Engineer: The target is a DUF1858 domain-containing protein, with this sequence: MKITKDMTLGEVMEKYPETVYVFMKHGLRCFGCFIAMMETIEQGAKAHGIDLESLLKELNEVVEGKK

The starting design is a 94-residue minibinder: SEEGEEVDEEEVEEVEEILEEVKEEMEKGEISEEVILKLAKIAAKAMLFAMKNPKLAKRVIKRIKKLIKKYDNEELDLIAEFLDDIEKEIDAAS

In silico complex, binder last:
Amino acid sequence: MKITKDMTLGEVMEKYPETVYVFMKHGLRCFGCFIAMMETIEQGAKAHGIDLESLLKELNEVVEGKK
Amino acid sequence: SEEGEEVDEEEVEEVEEILEEVKEEMEKGEISEEVILKLAKIAAKAMLFAMKNPKLAKRVIKRIKKLIKKYDNEELDLIAEFLDDIEKEIDAAS
Repeated sequence: MKITKDMTLGEVMEKYPETVYVFMKHGLRCFGCFIAMMETIEQGAKAHGIDLESLLKELNEVVEGKK
Repeated sequence: SEEGEEVDEEEVEEVEEILEEVKEEMEKGEISEEVILKLAKIAAKAMLFAMKNPKLAKRVIKRIKKLIKKYDNEELDLIAEFLDDIEKEIDAAS
């Protein structure tokens, strides 16, 4: 598993820029906000009412299936 | 600022290659998940550019938005909103 709940949004974007689409699909629209990039995936999911398990699953599918 | 221009030439070339590849795929009428992911990738790179070279980031954003505006597609609209948010953050920081 390459992406974990403790990684920040900024870290994920730097390593796996293609994942930004997954975040947008789940309703994390504030990724264009530089401050939001300091949040962990878990924090962002909680703040926006997004199911953390579904988000992590899709993130890892994108980076593992599309490499 | 001239400092940012020196840092990003290879990344600019990568973004331009992806943009041209996606443009060709979209002209065939193929707005697949792969196309969407490629567009999201270069949009994310534009955001990373904005931290170092805001002028370059705005140029890349303009190119991406110009391409996707030609098409009526919900996933492209999400990417456009993300790019708009980046532009707003750049303008607020200037």

Where do they meet?

Analyst: Binder helix 2 lies across target M13, E14, P17, E18, V20 and Y21, and reaches loop residues F31, G32, F34 and M37. From binder helix 4, E75 meets target Y21, E81 forms a salt bridge with target R29, F82 sits among target V20, M24, F31 and G32, and E89 rests on the loop. All structures and shifts in binding here come from computation, not measurement. Each trial is compared with the parent sequence, meaning the best design so far.

Engineer: What's the binding outcome of M51K?

Analyst: No meaningful shift is predicted, so it isn't kept. Methionine touches target F34 and M37, while lysine retains only F34, plausibly through its hydrocarbon stem. Binder A50 also leaves F34, but new contacts elsewhere, including binder L78 with target K25, may compensate.

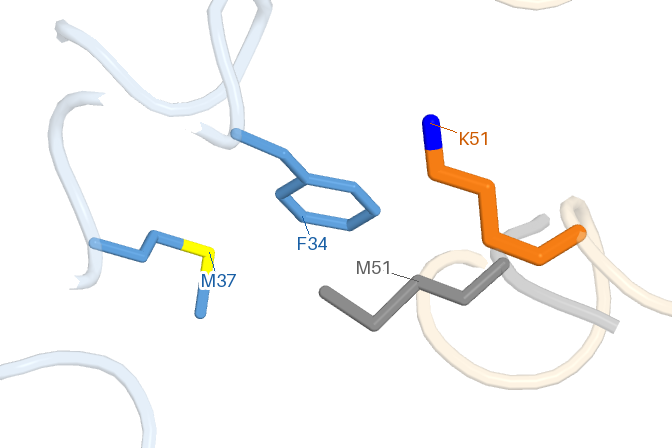
M51K beside target F34 and M37, with the old side chain gray, the new one orange and target residues blue. The close-ups each come from a single predicted structure, whose polar contacts are dashed; the text goes by what most predictions agree on, which may be fewer bonds.

Engineer: I need a binder at least as good as the parent sequence. Does F82R clear that bar?

Analyst: No, it is predicted to fall far short. Phenylalanine nestles against target V20, M24, F31 and G32, whereas the arginine variant cannot be placed reliably. This greasy patch probably suits an aromatic ring much better than a charge.

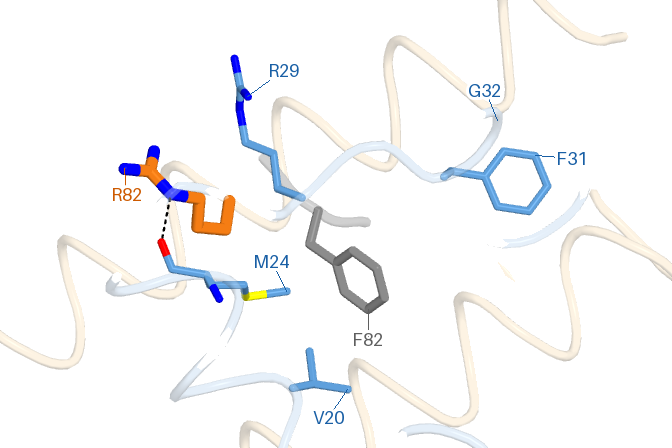
F82R with target V20, M24, R29, F31 and G32.

Engineer: Is binding diminished in the I36W variant?

Analyst: Yes, predicted binding is diminished. Tryptophan touches target Y21 as isoleucine does, but the binder shifts: its L37 and A40 lose target Y21, and its A44 loses target P17. The bulky, rigid ring may lever helix 2 out of place.

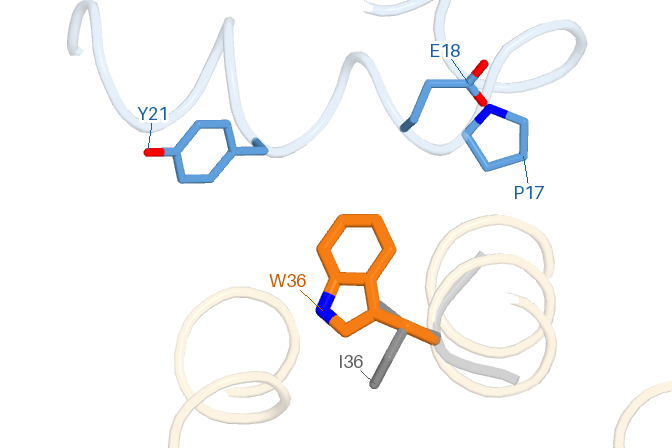
I36W near target P17, E18 and Y21, with the old binder laid onto the new pose.

Engineer: Could M47K cost the binder some of its grip?

Analyst: No, the modelled grip stays as before, and the parent sequence stands. This helix 2 methionine contacts target M13, F31, G32 and M37. Lysine trades G32 for F34 and hydrogen-bonds to the F31 backbone, so its long chain seems a fair substitute.

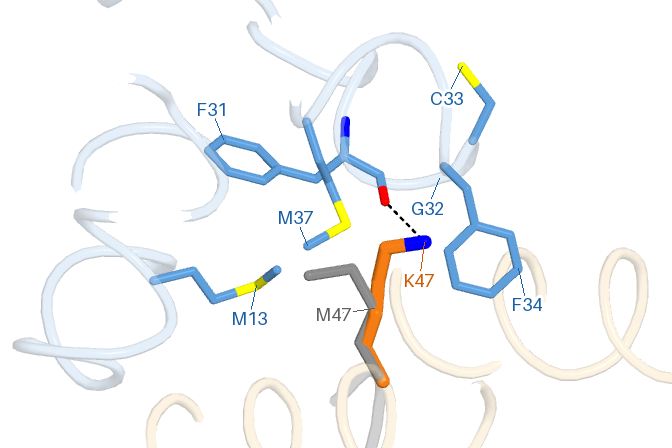
M47K among target M13, F31, G32, C33, F34 and M37.

Engineer: What does L48K+E89I do to the strength of the complex?

Analyst: Nothing notable in the prediction, so neither mutation is kept. Binder position 48 gives up target M13 but adds a salt bridge to its contact with target E14. Binder position 89 keeps target G32 and loses C33 and F34. The binder also shifts, and the gains and losses may cancel.

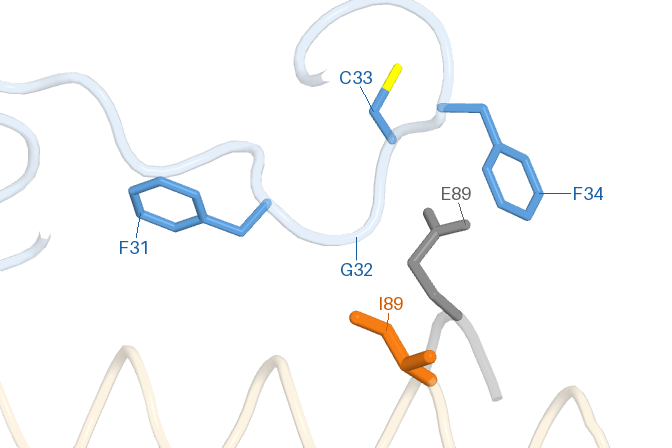
E89I beside target F31, G32, C33 and F34.

Engineer: Choose one label for A40K: beneficial, detrimental or neutral.

Analyst: Detrimental to predicted binding. The alanine in helix 2 lies against target Y21, and with lysine no dependable arrangement emerges. I infer that a long, charged side chain is hard to accommodate there.

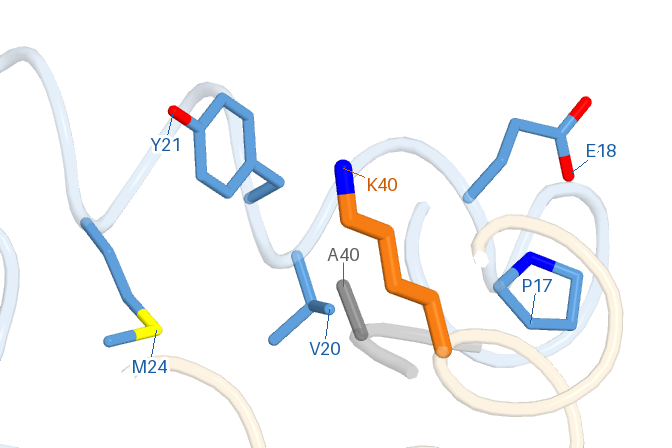
A40K with target P17, E18, V20, Y21 and M24.

Engineer: How does binding come out with E89Q?

Analyst: About the same, as computed, so the parent sequence stays. Glutamine keeps the glutamate's contacts with target C33 and F34 but drops G32, while binder I79 gains target M24. The negative charge appears dispensable.

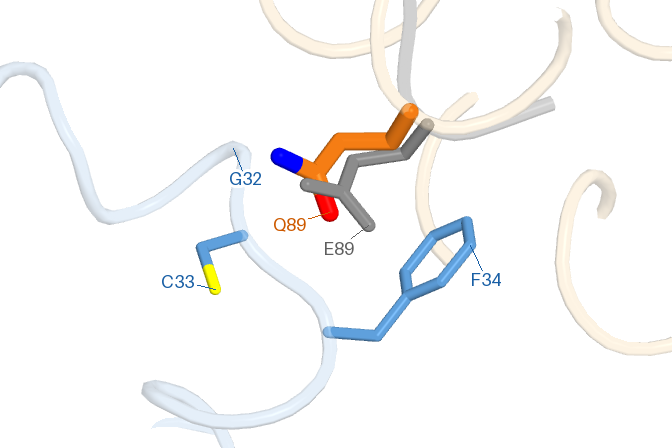
E89Q next to target G32, C33 and F34.

Engineer: Does I36M at least match the parent sequence?

Analyst: Yes, and it surpasses it in predicted binding, so I36M is carried forward. Methionine keeps the isoleucine's contact with target Y21. Binder E33 gains a salt bridge with target K25, though it also nears the like-charged target E58. Binder M47 reaches target C33, and binder A44 loses target V20. A flexible, unbranched chain may settle against the tyrosine more easily than isoleucine or tryptophan.

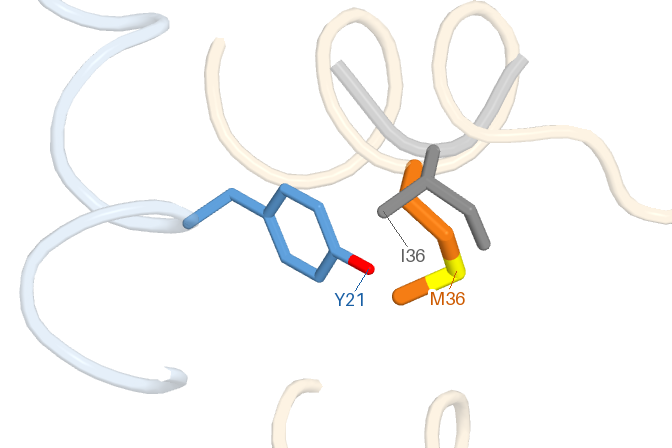
I36M beside target Y21.

Engineer: Does A40Q+E75H diminish binding?

Analyst: Yes, it is expected to. Histidine at binder position 75 preserves the glutamate's contact and hydrogen bond with target Y21. Binder A40 now touches target V20 and Y21, and glutamine adds target E18 and a hydrogen bond to the Y21 backbone. However, binder M36 loses Y21 and binder E33 loses its salt bridge. Crowding at 40 is plausible, but this trial doesn't separate the mutations.

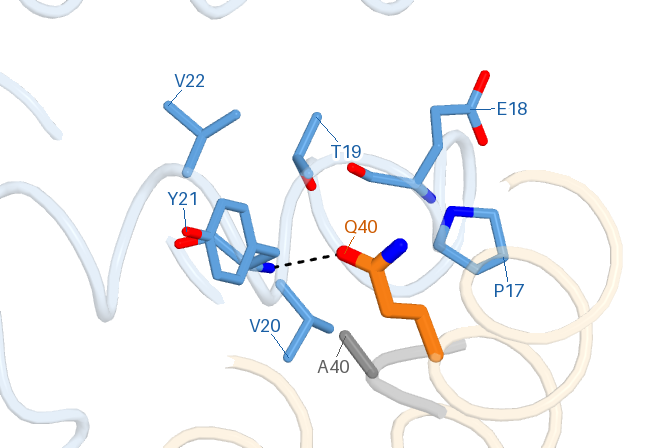
A40Q with target P17 through V22.

Engineer: Could A44M+L78Q loosen the binder's hold?

Analyst: Yes, the predicted hold loosens greatly. In the parent sequence, A44 on helix 2 meets target M13 and P17, and L78 on helix 4 meets target M24. The variant has no trustworthy placement, so added bulk at 44, lost hydrophobic contact at 78, or both could be responsible.

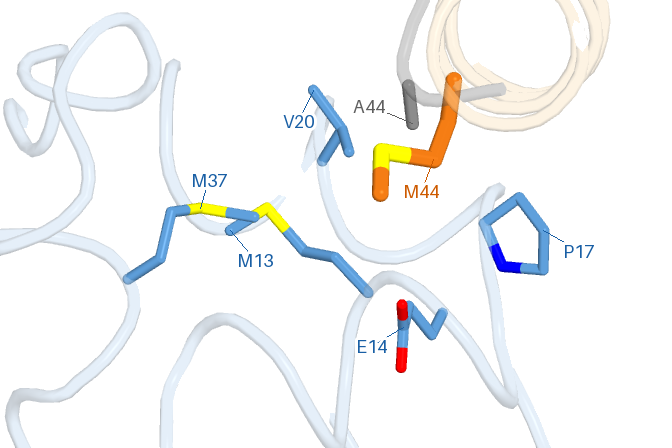
A44M among target M13, E14, P17, V20 and M37.

Engineer: How does A40L affect the strength of the complex?

Analyst: It weakens the modelled complex sharply. Leucine adds target P17 to the alanine's contacts with V20 and Y21, yet binder M36 again loses Y21, and the bridge from binder E33 to target K25 breaks. Since leucine is nonpolar, size looks like the problem: it probably props the helix away from its other partners.

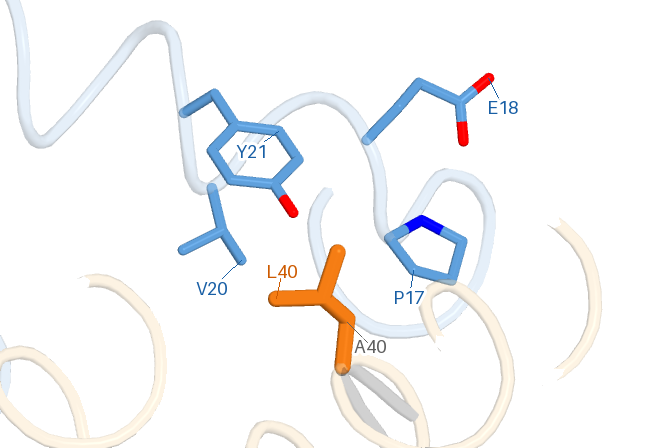
A40L near target P17, E18, V20 and Y21, with the old binder laid onto the new pose.

Engineer: Is A50V beneficial, detrimental or neutral?

Analyst: Detrimental, by the prediction. This helix 2 alanine only grazes target F34, and valine makes fuller contact. But binder E89 loses a hydrogen bond to the F34 backbone, and binder M47 loses target C33, suggesting that the extra bulk disturbs the fit along the loop.

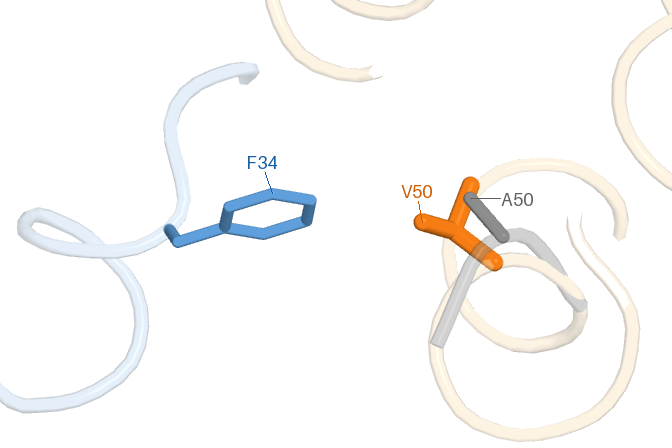
A50V beside target F34.

Engineer: What's the outcome for binding with A40G?

Analyst: A predicted improvement, and A40G joins the parent sequence. Where alanine presses against target V20 and Y21, glycine merely brushes P17 and V20. Binder A44 regains target V20 and binder E33 gains a salt bridge with target K67, although binder L37 and M47 lose target E18 and C33, respectively. Glycine usually costs helix stability, but here the room it frees seems to matter more.

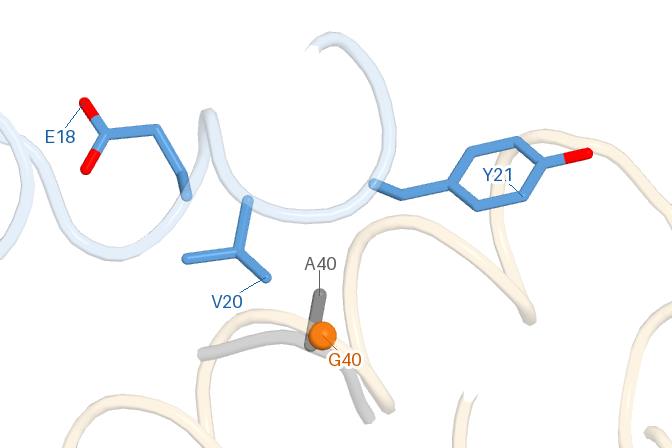
A40G with target E18, V20 and Y21.

Engineer: Is E25R+I86T at least as good as that parent sequence?

Analyst: Yes, it is predicted to bind better, and both mutations are kept. On binder helix 4, I86 only skims target G32, whereas T86 hydrogen-bonds to the G32 backbone, including through its own backbone. Binder position 25, on helix 1, has no lasting target contact as either residue. The new bonds are the more visible explanation, but neither mutation is tested alone.

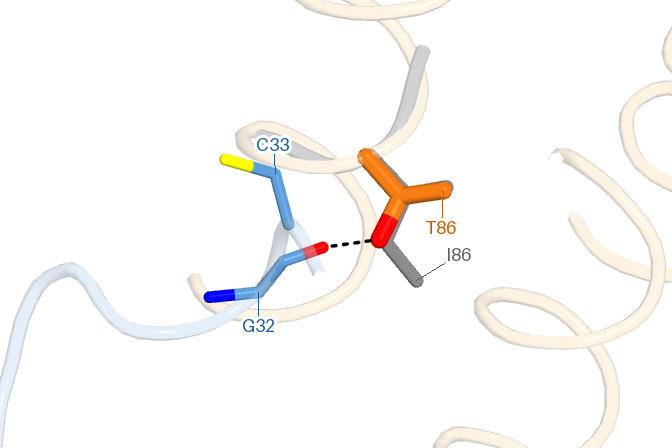
I86T next to target G32 and C33.

Engineer: Is binding reduced with D85P?

Analyst: Yes, computed binding is reduced. Aspartate lies against target G32, while proline touches F31 instead. Binder A44, K45 and M47 lose target V20, P17 and G32, respectively. Proline lacks the backbone hydrogen that a helix relies on, so it may distort helix 4 and unsettle its neighbor.

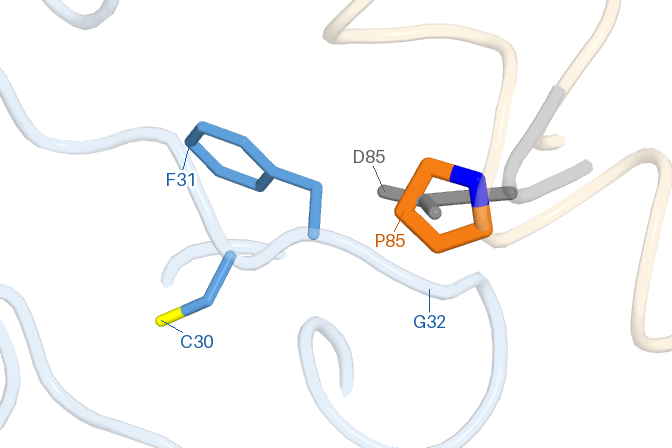
D85P beside target C30, F31 and G32.

Engineer: Might M47F cost some grip on the target?

Analyst: No, the expected grip is unchanged, and the parent sequence keeps methionine. Phenylalanine retains target M13, G32, C33 and M37 and adds F34. Binder T86 loses a hydrogen bond to G32, which may offset that gain.

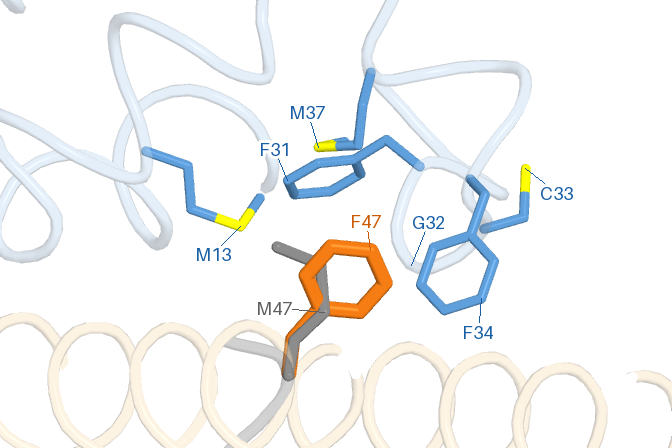
M47F among target M13, F31, G32, C33, F34 and M37.

Engineer: What does M36L+G40M do to the complex's strength?

Analyst: It is predicted to weaken it severely. In the parent sequence, M36 leans on target Y21 and G40 lightly touches target P17, V20 and Y21. The variant's position is too uncertain to read contacts from. Methionine at 40 fits the pattern of crowding, though leucine at 36 may contribute.

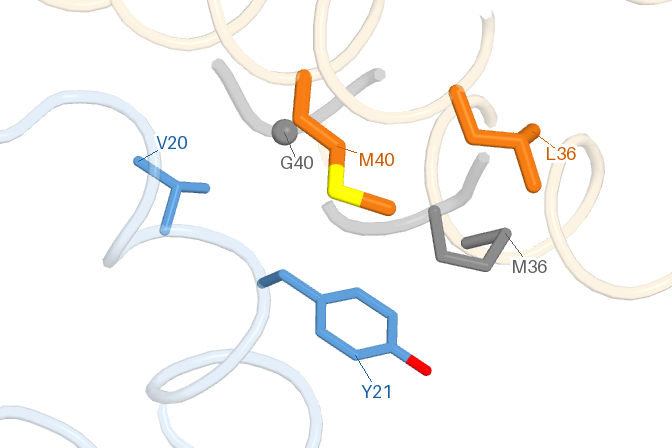
M36L+G40M with target V20 and Y21.

Engineer: Which label fits E33Q+A44I: beneficial, detrimental or neutral?

Analyst: Strongly detrimental, as modelled. Glutamine at binder position 33 removes the like-charge pairing with target E58, but also the salt bridge with target K25. Isoleucine adds target M13 to the alanine's contacts with P17 and V20, while binder M47 and F82 both lose M13, and M47 also loses target G32. Isoleucine may displace its neighbors, but its effect can't be separated from the lost bridge.

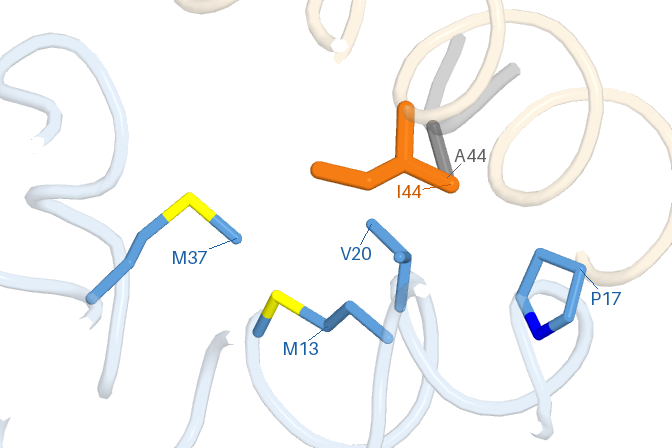
A44I among target M13, P17, V20 and M37.

Engineer: Which design is best overall?

Analyst: The one carrying E25R+I36M+A40G+I86T. It is predicted to bind far better than the start, and its interface is modelled with confidence. Its sequence is: SEEGEEVDEEEVEEVEEILEEVKERMEKGEISEEVMLKLGKIAAKAMLFAMKNPKLAKRVIKRIKKLIKKYDNEELDLIAEFLDDTEKEIDAAS

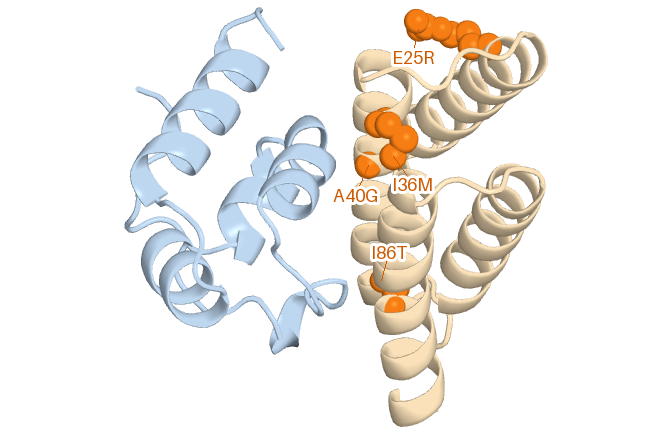
The final complex, with the target pale blue, the binder pale orange and side chains that differ from the start as orange spheres.

Engineer: So what does this target want from a binder?

Analyst: The predictions favor a helix 2 that lies close against target P17, V20 and Y21. On the binder, that means flexible methionine at 36, glycine at 40 and probably alanine at 44, whose larger replacements appear only in paired mutations. The favored design also keeps binder E33 bridged to target K25.

On helix 4, they favor aromatic F82 in the patch formed by target M13, V20, M24 and F31, with binder L78 and I79 against M24. Binder T86, favored together with R25, offers hydrogen bonds to the target G32 backbone. There is more freedom at binder 47, which accepts methionine, lysine or phenylalanine, and the changes tried at 48, 51 and 89 make little predicted difference.

The things to avoid on the binder are arginine at 82, tryptophan at 36, proline at 85 and added bulk at 40 or 50. A larger side chain can gain contacts of its own while its neighbors lose theirs, so judge each mutation across the whole interface.